Client: Which surface of the target does this minibinder cover?

Consultant: It lies across a mostly helical face of a FaeA/PapI family transcriptional regulator from Serratia, where tyrosines and isoleucines sit among charged side chains, with loops alongside. All the structures and binding outcomes here come from computation rather than measurement.

Client: The target sequence is: MTYFNQEQNHQLNTVRVALRALCLRECEQGVLPPQTRWPSTRDVAKCCDISIYIARYYLIKLVERKKAYVAPCSVKNSLRWCSAEFIISVEEHPYRRKINVPEASH

The starting binder, 83 residues long, is: SNLRVLEMLLFVVRETRRRNAFDLSQEEFQEAVKDVVKEGRKFGASEEDLERVRRLMSVTSLEEKKEAMEEMQEFLEEVVRNQ

What happens with Leu24→Trp, in the loop after the binder's first helix?

Consultant: Leu24 rests against the target's Tyr53 and Arg56. The variant is predicted to bind worse than the start, which remains the incumbent, our best design so far. No reliable bound arrangement emerges, perhaps because the large indole is hard to fit beside those residues.

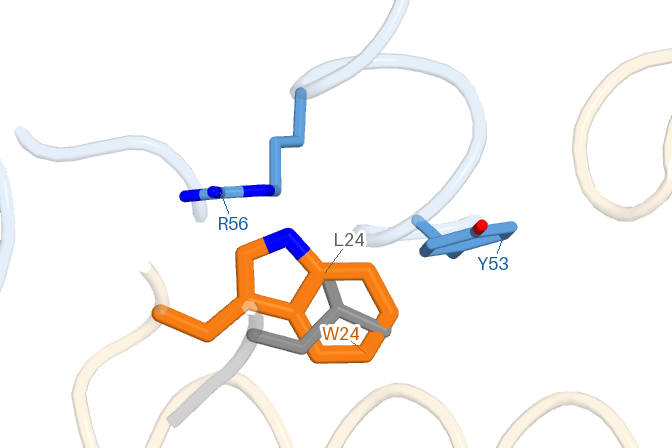
Leu24→Trp beside target Tyr53 and Arg56, with the old side chain in gray, the new one in orange and target residues in blue. These views use one predicted model apiece and draw its polar contacts as dashes; only those that persist from model to model count as bonds in the text.

Client: And Val13→Pro, within that first helix?

Consultant: Val13 also touches target Tyr53. Predicted affinity falls, and the binder's placement becomes uncertain. Proline lacks the backbone NH needed for helical hydrogen bonding, so it probably distorts a helix that supplies much of the interface.

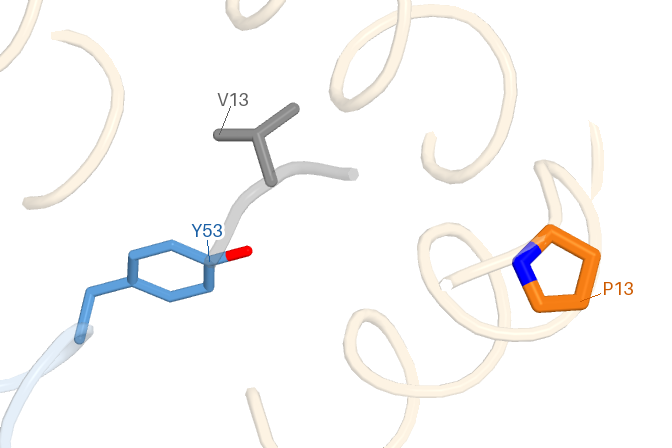
Val13→Pro, shown with target Tyr53.

Client: What about Glu28→Gln, in the binder's second helix?

Consultant: Glu28 lies against target Arg56 and forms a salt bridge with it. This variant is predicted to bind worse, with no well-defined docking. Glutamine has nearly the same shape but is neutral, which suggests that the negative charge matters.

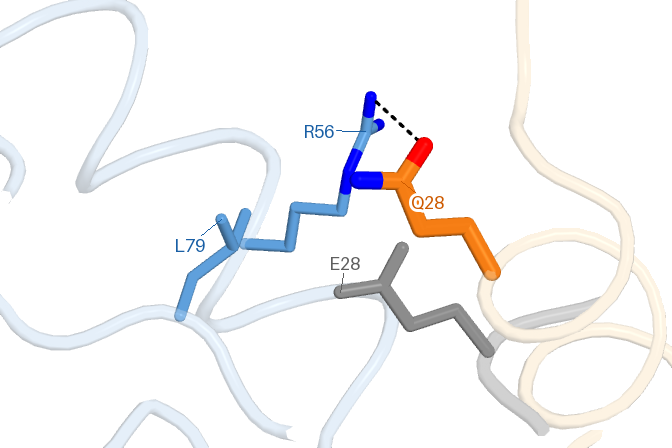
Glu28→Gln near target Arg56 and Leu79.

Client: One turn along that helix, how does Ala32→Gly fare?

Consultant: The alanine's methyl group sits against target Tyr53. Predicted affinity rises sharply, and this variant becomes the incumbent. Gly32 only grazes the tyrosine, and the binder shifts. Its Arg4 now meets target Gln8, Met8 reaches target Tyr57, and Phe11 leaves target Phe4 and Gln8 for Ile60. A backbone hydrogen bond between binder Val12 and target Tyr53 is lost. Glycine usually destabilizes a helix, but here removing the methyl may let the whole binder settle more favorably around the ring.

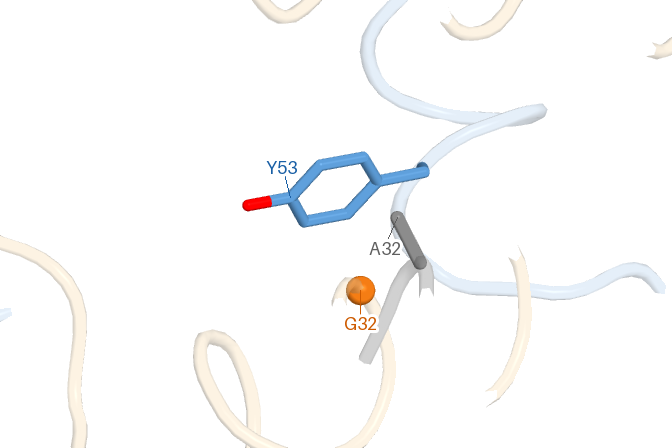
Ala32→Gly next to target Tyr53.

Client: With Gly32 carried forward, what does Leu24→Lys do?

Consultant: In the shifted complex, Leu24 only brushes target Tyr53, Arg56 and Asn77. The lysine variant is predicted to bind far worse and cannot be placed with confidence. A positive charge so near Arg56 is a plausible cause.

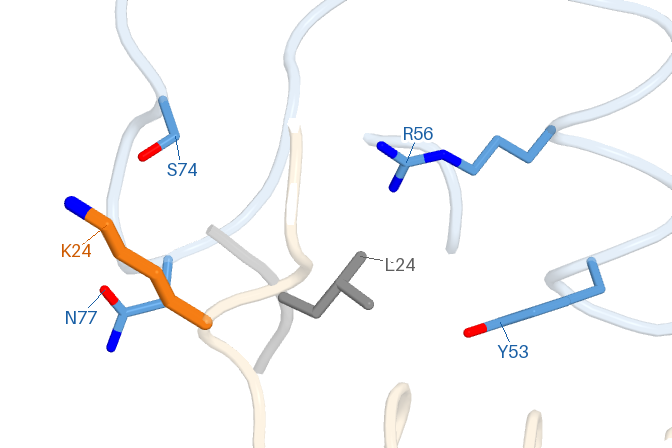
Leu24→Lys among target Tyr53, Arg56, Ser74 and Asn77.

Client: Back in the first helix, what comes of Met8→Phe?

Consultant: Met8 nestles against target Ile54, Tyr57 and Tyr58. There is a large fall in predicted affinity. Phenylalanine keeps Ile54 and Tyr58 but exchanges Tyr57 for Gln8. Elsewhere, binder Phe11 loses target Ile60 and Lys61, and gains such as a salt bridge from binder Arg19 to target Glu64 apparently do not compensate. A rigid ring probably cannot follow this surface as flexible methionine does.

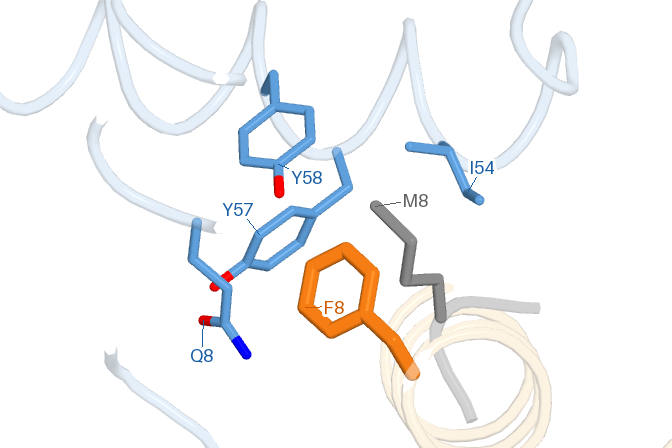
Met8→Phe with target Gln8, Ile54, Tyr57 and Tyr58.

Client: How does Glu28→Thr compare with the incumbent?

Consultant: Glu28 now touches target Ile52 and hydrogen-bonds to target Ser78. With threonine, the design is predicted to bind much worse, and its position on the target is unresolved. The short, neutral side chain likely lacks both the reach and the charge that suit this site.

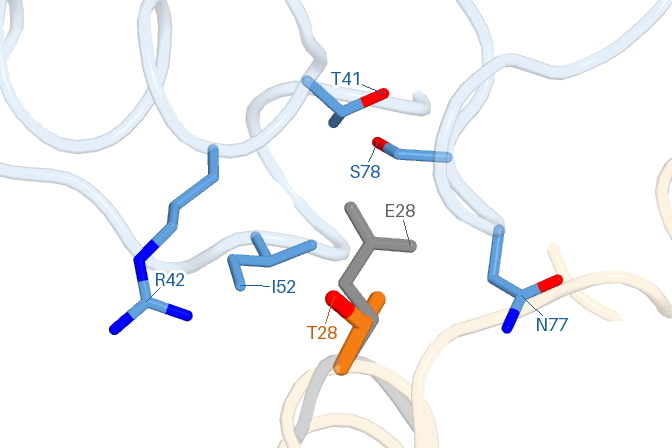
Glu28→Thr amid target Thr41, Arg42, Ile52, Asn77 and Ser78.

Client: And Thr16→Gln, toward the end of the first helix?

Consultant: Thr16 makes only glancing contact with target Arg56. Predicted affinity falls. Glutamine does lie more fully against Arg56, while binder Glu15 gains target Ile60 and binder Asp23 hydrogen-bonds to target Thr41. These added contacts do not explain the result.

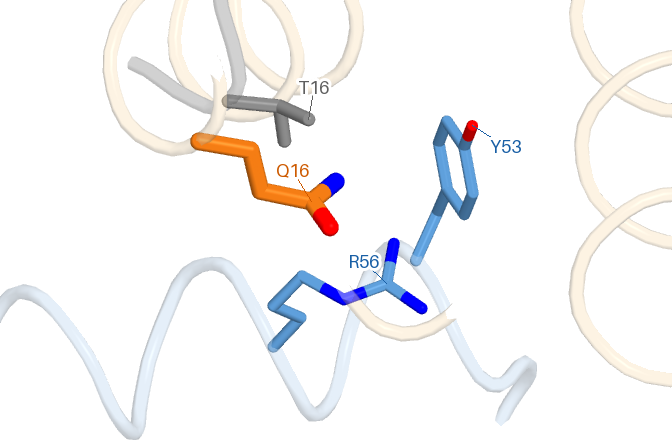
Thr16→Gln beside target Tyr53 and Arg56.

Client: Returning to the binder's second helix, what happens with Glu28→Leu?

Consultant: The glutamate still lies against target Ile52, with its hydrogen bond to target Ser78. The leucine variant is predicted to bind far worse and has no clear placement on the target. Leucine might suit Ile52, but its side chain cannot hydrogen-bond. Glutamine, threonine and leucine all remove the negative charge, which is probably valuable near target Arg42 and Arg56.

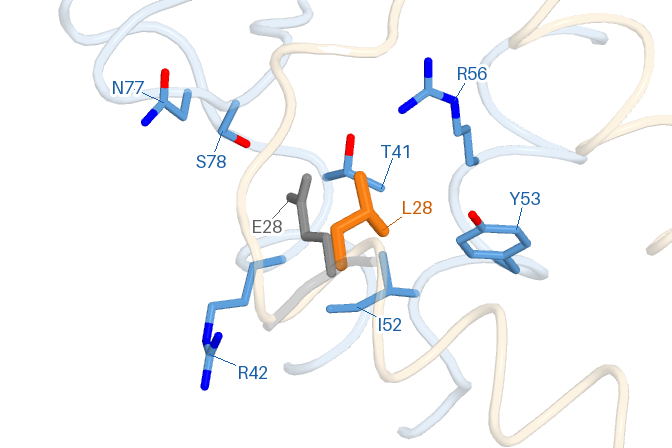
Glu28→Leu among target Thr41, Arg42, Ile52, Tyr53, Arg56, Asn77 and Ser78.

Client: What about Met69→Val, over in the binder's fourth helix?

Consultant: Met69 just reaches target Tyr53. The variant is predicted to bind worse. Valine makes no consistent contact with the target, so even that light touch may be useful, or the branched side chain may sit less comfortably in the binder's own helix.

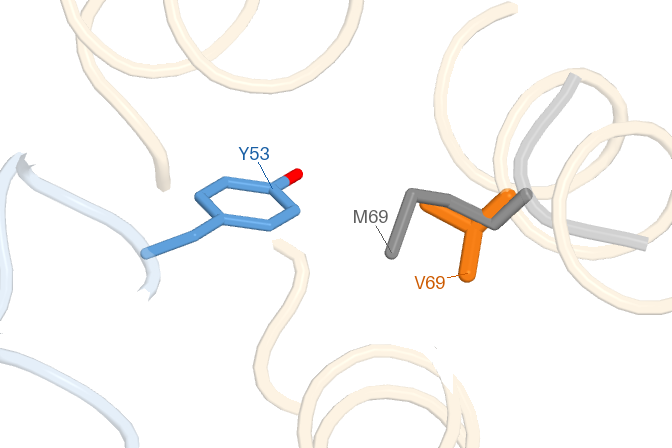
Met69→Val, shown with target Tyr53.

Client: What does the prediction say for Gly32→Leu?

Consultant: Gly32 skims target Tyr53. Predicted affinity falls steeply, and no dependable complex emerges. With glycine ahead of both alanine and leucine, the simplest reading is that a side chain here crowds the tyrosine.

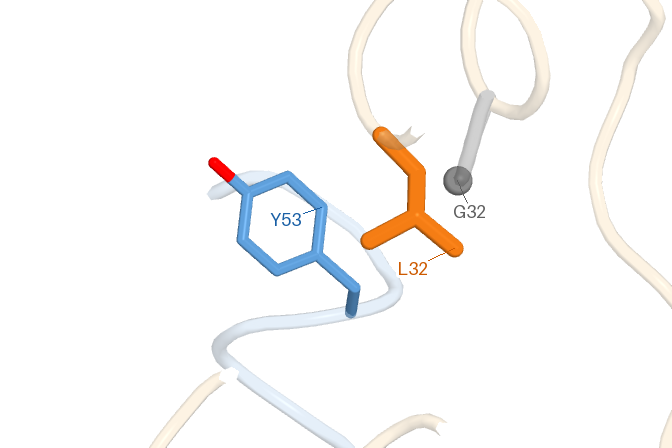
Gly32→Leu next to target Tyr53.

Client: And Met8→Thr?

Consultant: The methionine spans target Ile54, Tyr57 and Tyr58. Threonine gives a design predicted to bind worse. It retains only Ile54, and the binder shifts, with its Phe11 moving from target Ile60 and Lys61 back to Phe4 and Gln8. Threonine seems too short to cover the patch, although it costs less than phenylalanine does. Both replacements lose Tyr57, which points to a need for length combined with flexibility.

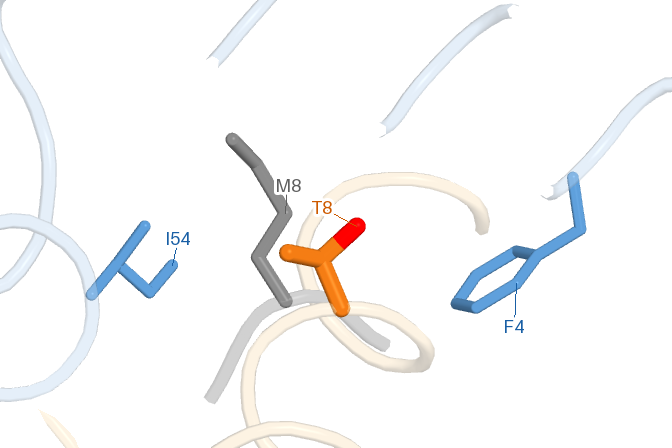
Met8→Thr near target Phe4 and Ile54.

Client: In the binder's loop, how does Leu24→His fare?

Consultant: Leu24 still has only faint contact with target Tyr53, Arg56 and Asn77. This variant is predicted to bind better and becomes the incumbent. His24 rests against Asn77, and their backbones form a hydrogen bond. Nearby, binder Phe22 gains a backbone hydrogen bond with target Ser74, and binder Asp23 touches and hydrogen-bonds to target Thr41. Histidine is smaller than tryptophan and, unlike lysine, mostly neutral, so it may let the two loops draw together. Since its new hydrogen bond uses the backbone, the side chain's role could be indirect.

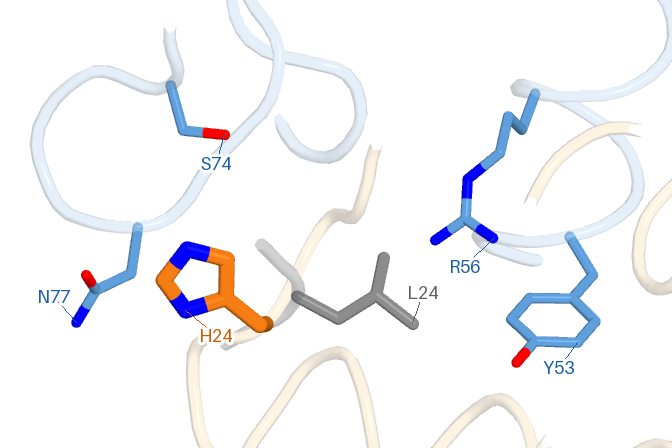
Leu24→His with target Tyr53, Arg56, Ser74 and Asn77.

Client: Keeping Gly32 and His24, what happens with Ala21→Leu in the same loop?

Consultant: Ala21 scarcely reaches target Leu79. Predicted affinity rises, making this the new incumbent. Leucine fits against target Ile60, Val70 and Leu79, probably burying a hydrophobic patch that alanine leaves exposed. Binder Met69 also closes on target Tyr53, while binder Asp23 gives up target Thr41 and its packing against Arg56.

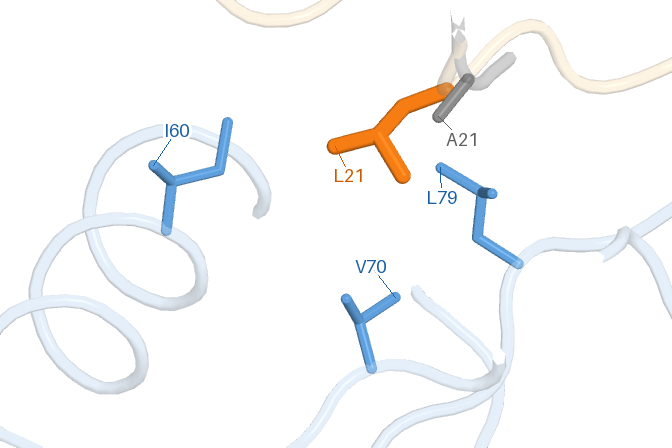
Ala21→Leu beside target Ile60, Val70 and Leu79.

Client: With Leu21 included, what about Thr16→Lys?

Consultant: In this incumbent, Thr16 hydrogen-bonds to target Arg56. The variant is predicted to bind far worse, and its docking is uncertain. Lysine cannot accept that bond and would likely repel the arginine. Taken with the glutamine result, this suggests a preference for a small, uncharged polar residue.

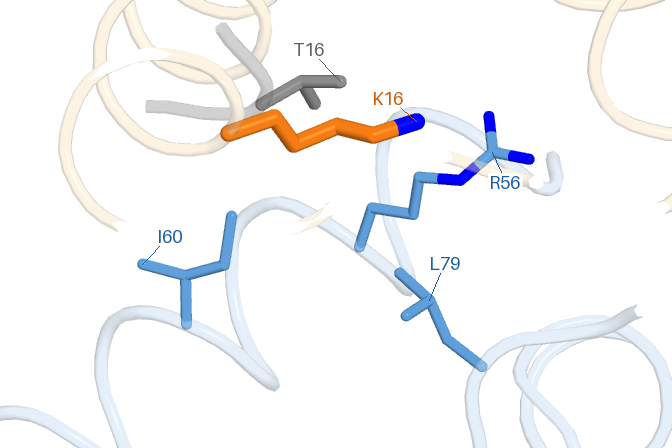
Thr16→Lys near target Arg56, Ile60 and Leu79.

Client: What does Val12→Ile do, in the middle of the first helix?

Consultant: Val12 sits among target Tyr53, Arg56 and Tyr57. Predicted affinity falls a long way. Isoleucine touches the same residues, but binder Arg4 loses target Gln8 and binder Met8 loses target Tyr58. The extra carbon may wedge the helix out of position, though the contacts alone hardly account for so large an effect.

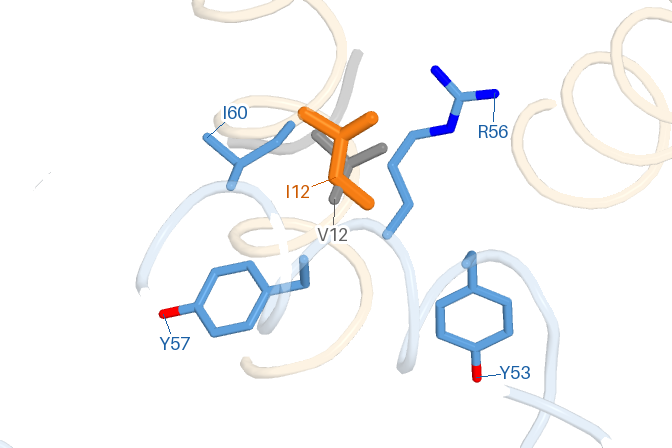
Val12→Ile among target Tyr53, Arg56, Tyr57 and Ile60.

Client: And Leu21→Ile?

Consultant: Leu21 covers target Ile60, Val70 and Leu79. Its isomer gives a variant predicted to bind worse. Isoleucine meets the same patch, but hydrogen bonds disappear between binder Thr16, Phe22 and Asp35 and target Arg56, Ser74 and Ser51, respectively. Branching closer to the backbone may alter the loop's shape and disturb how the rest of the binder sits.

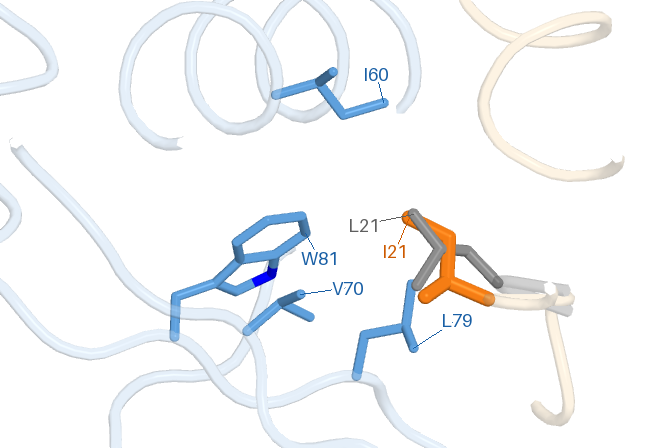
Leu21→Ile with target Ile60, Val70, Leu79 and Trp81.

Client: Which design is best overall?

Consultant: The one carrying Ala32→Gly, Leu24→His and Ala21→Leu, which is predicted to bind far better than the start and has a confidently modelled interface. Its sequence is: SNLRVLEMLLFVVRETRRRNLFDHSQEEFQEGVKDVVKEGRKFGASEEDLERVRRLMSVTSLEEKKEAMEEMQEFLEEVVRNQ

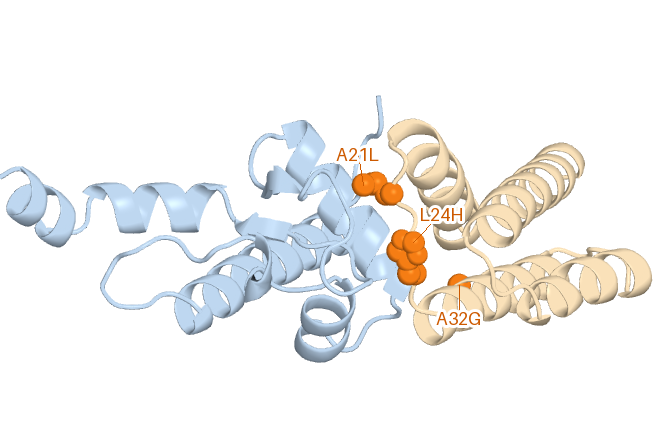
The whole final complex, with the target in pale blue, the binder in pale orange and the side chains that differ from the start as orange spheres.

Client: So what does this target want from a binder?

Consultant: The predictions favor a closely fitted first helix over the target's Tyr53, Ile54, Tyr57, Tyr58 and Ile60. That means flexible methionine at binder position 8, compact valine at 12 and small, polar threonine at 16, facing target Arg56. Binder Leu9 and Phe11 also line this face, though no variant tests them. Target Tyr53 appears to need the room left by glycine at binder position 32, with methionine reaching in from 69.

In the binder's loop, they favor leucine at 21 for the target's Ile60, Val70 and Leu79, and histidine at 24 beside target Asn77. Glutamate is preferred at 28, within an acidic stretch where binder Asp23 pairs with target Arg56, and binder Glu27 and Glu31 with target Arg42.

They argue against proline within the first helix, lysine near target Arg56, a neutral replacement at 28, added bulk at 12, 16 or 32, and tryptophan at 24. Shape appears to matter as much as hydrophobicity, since even isoleucine in place of Val12 or Leu21 lowers predicted affinity.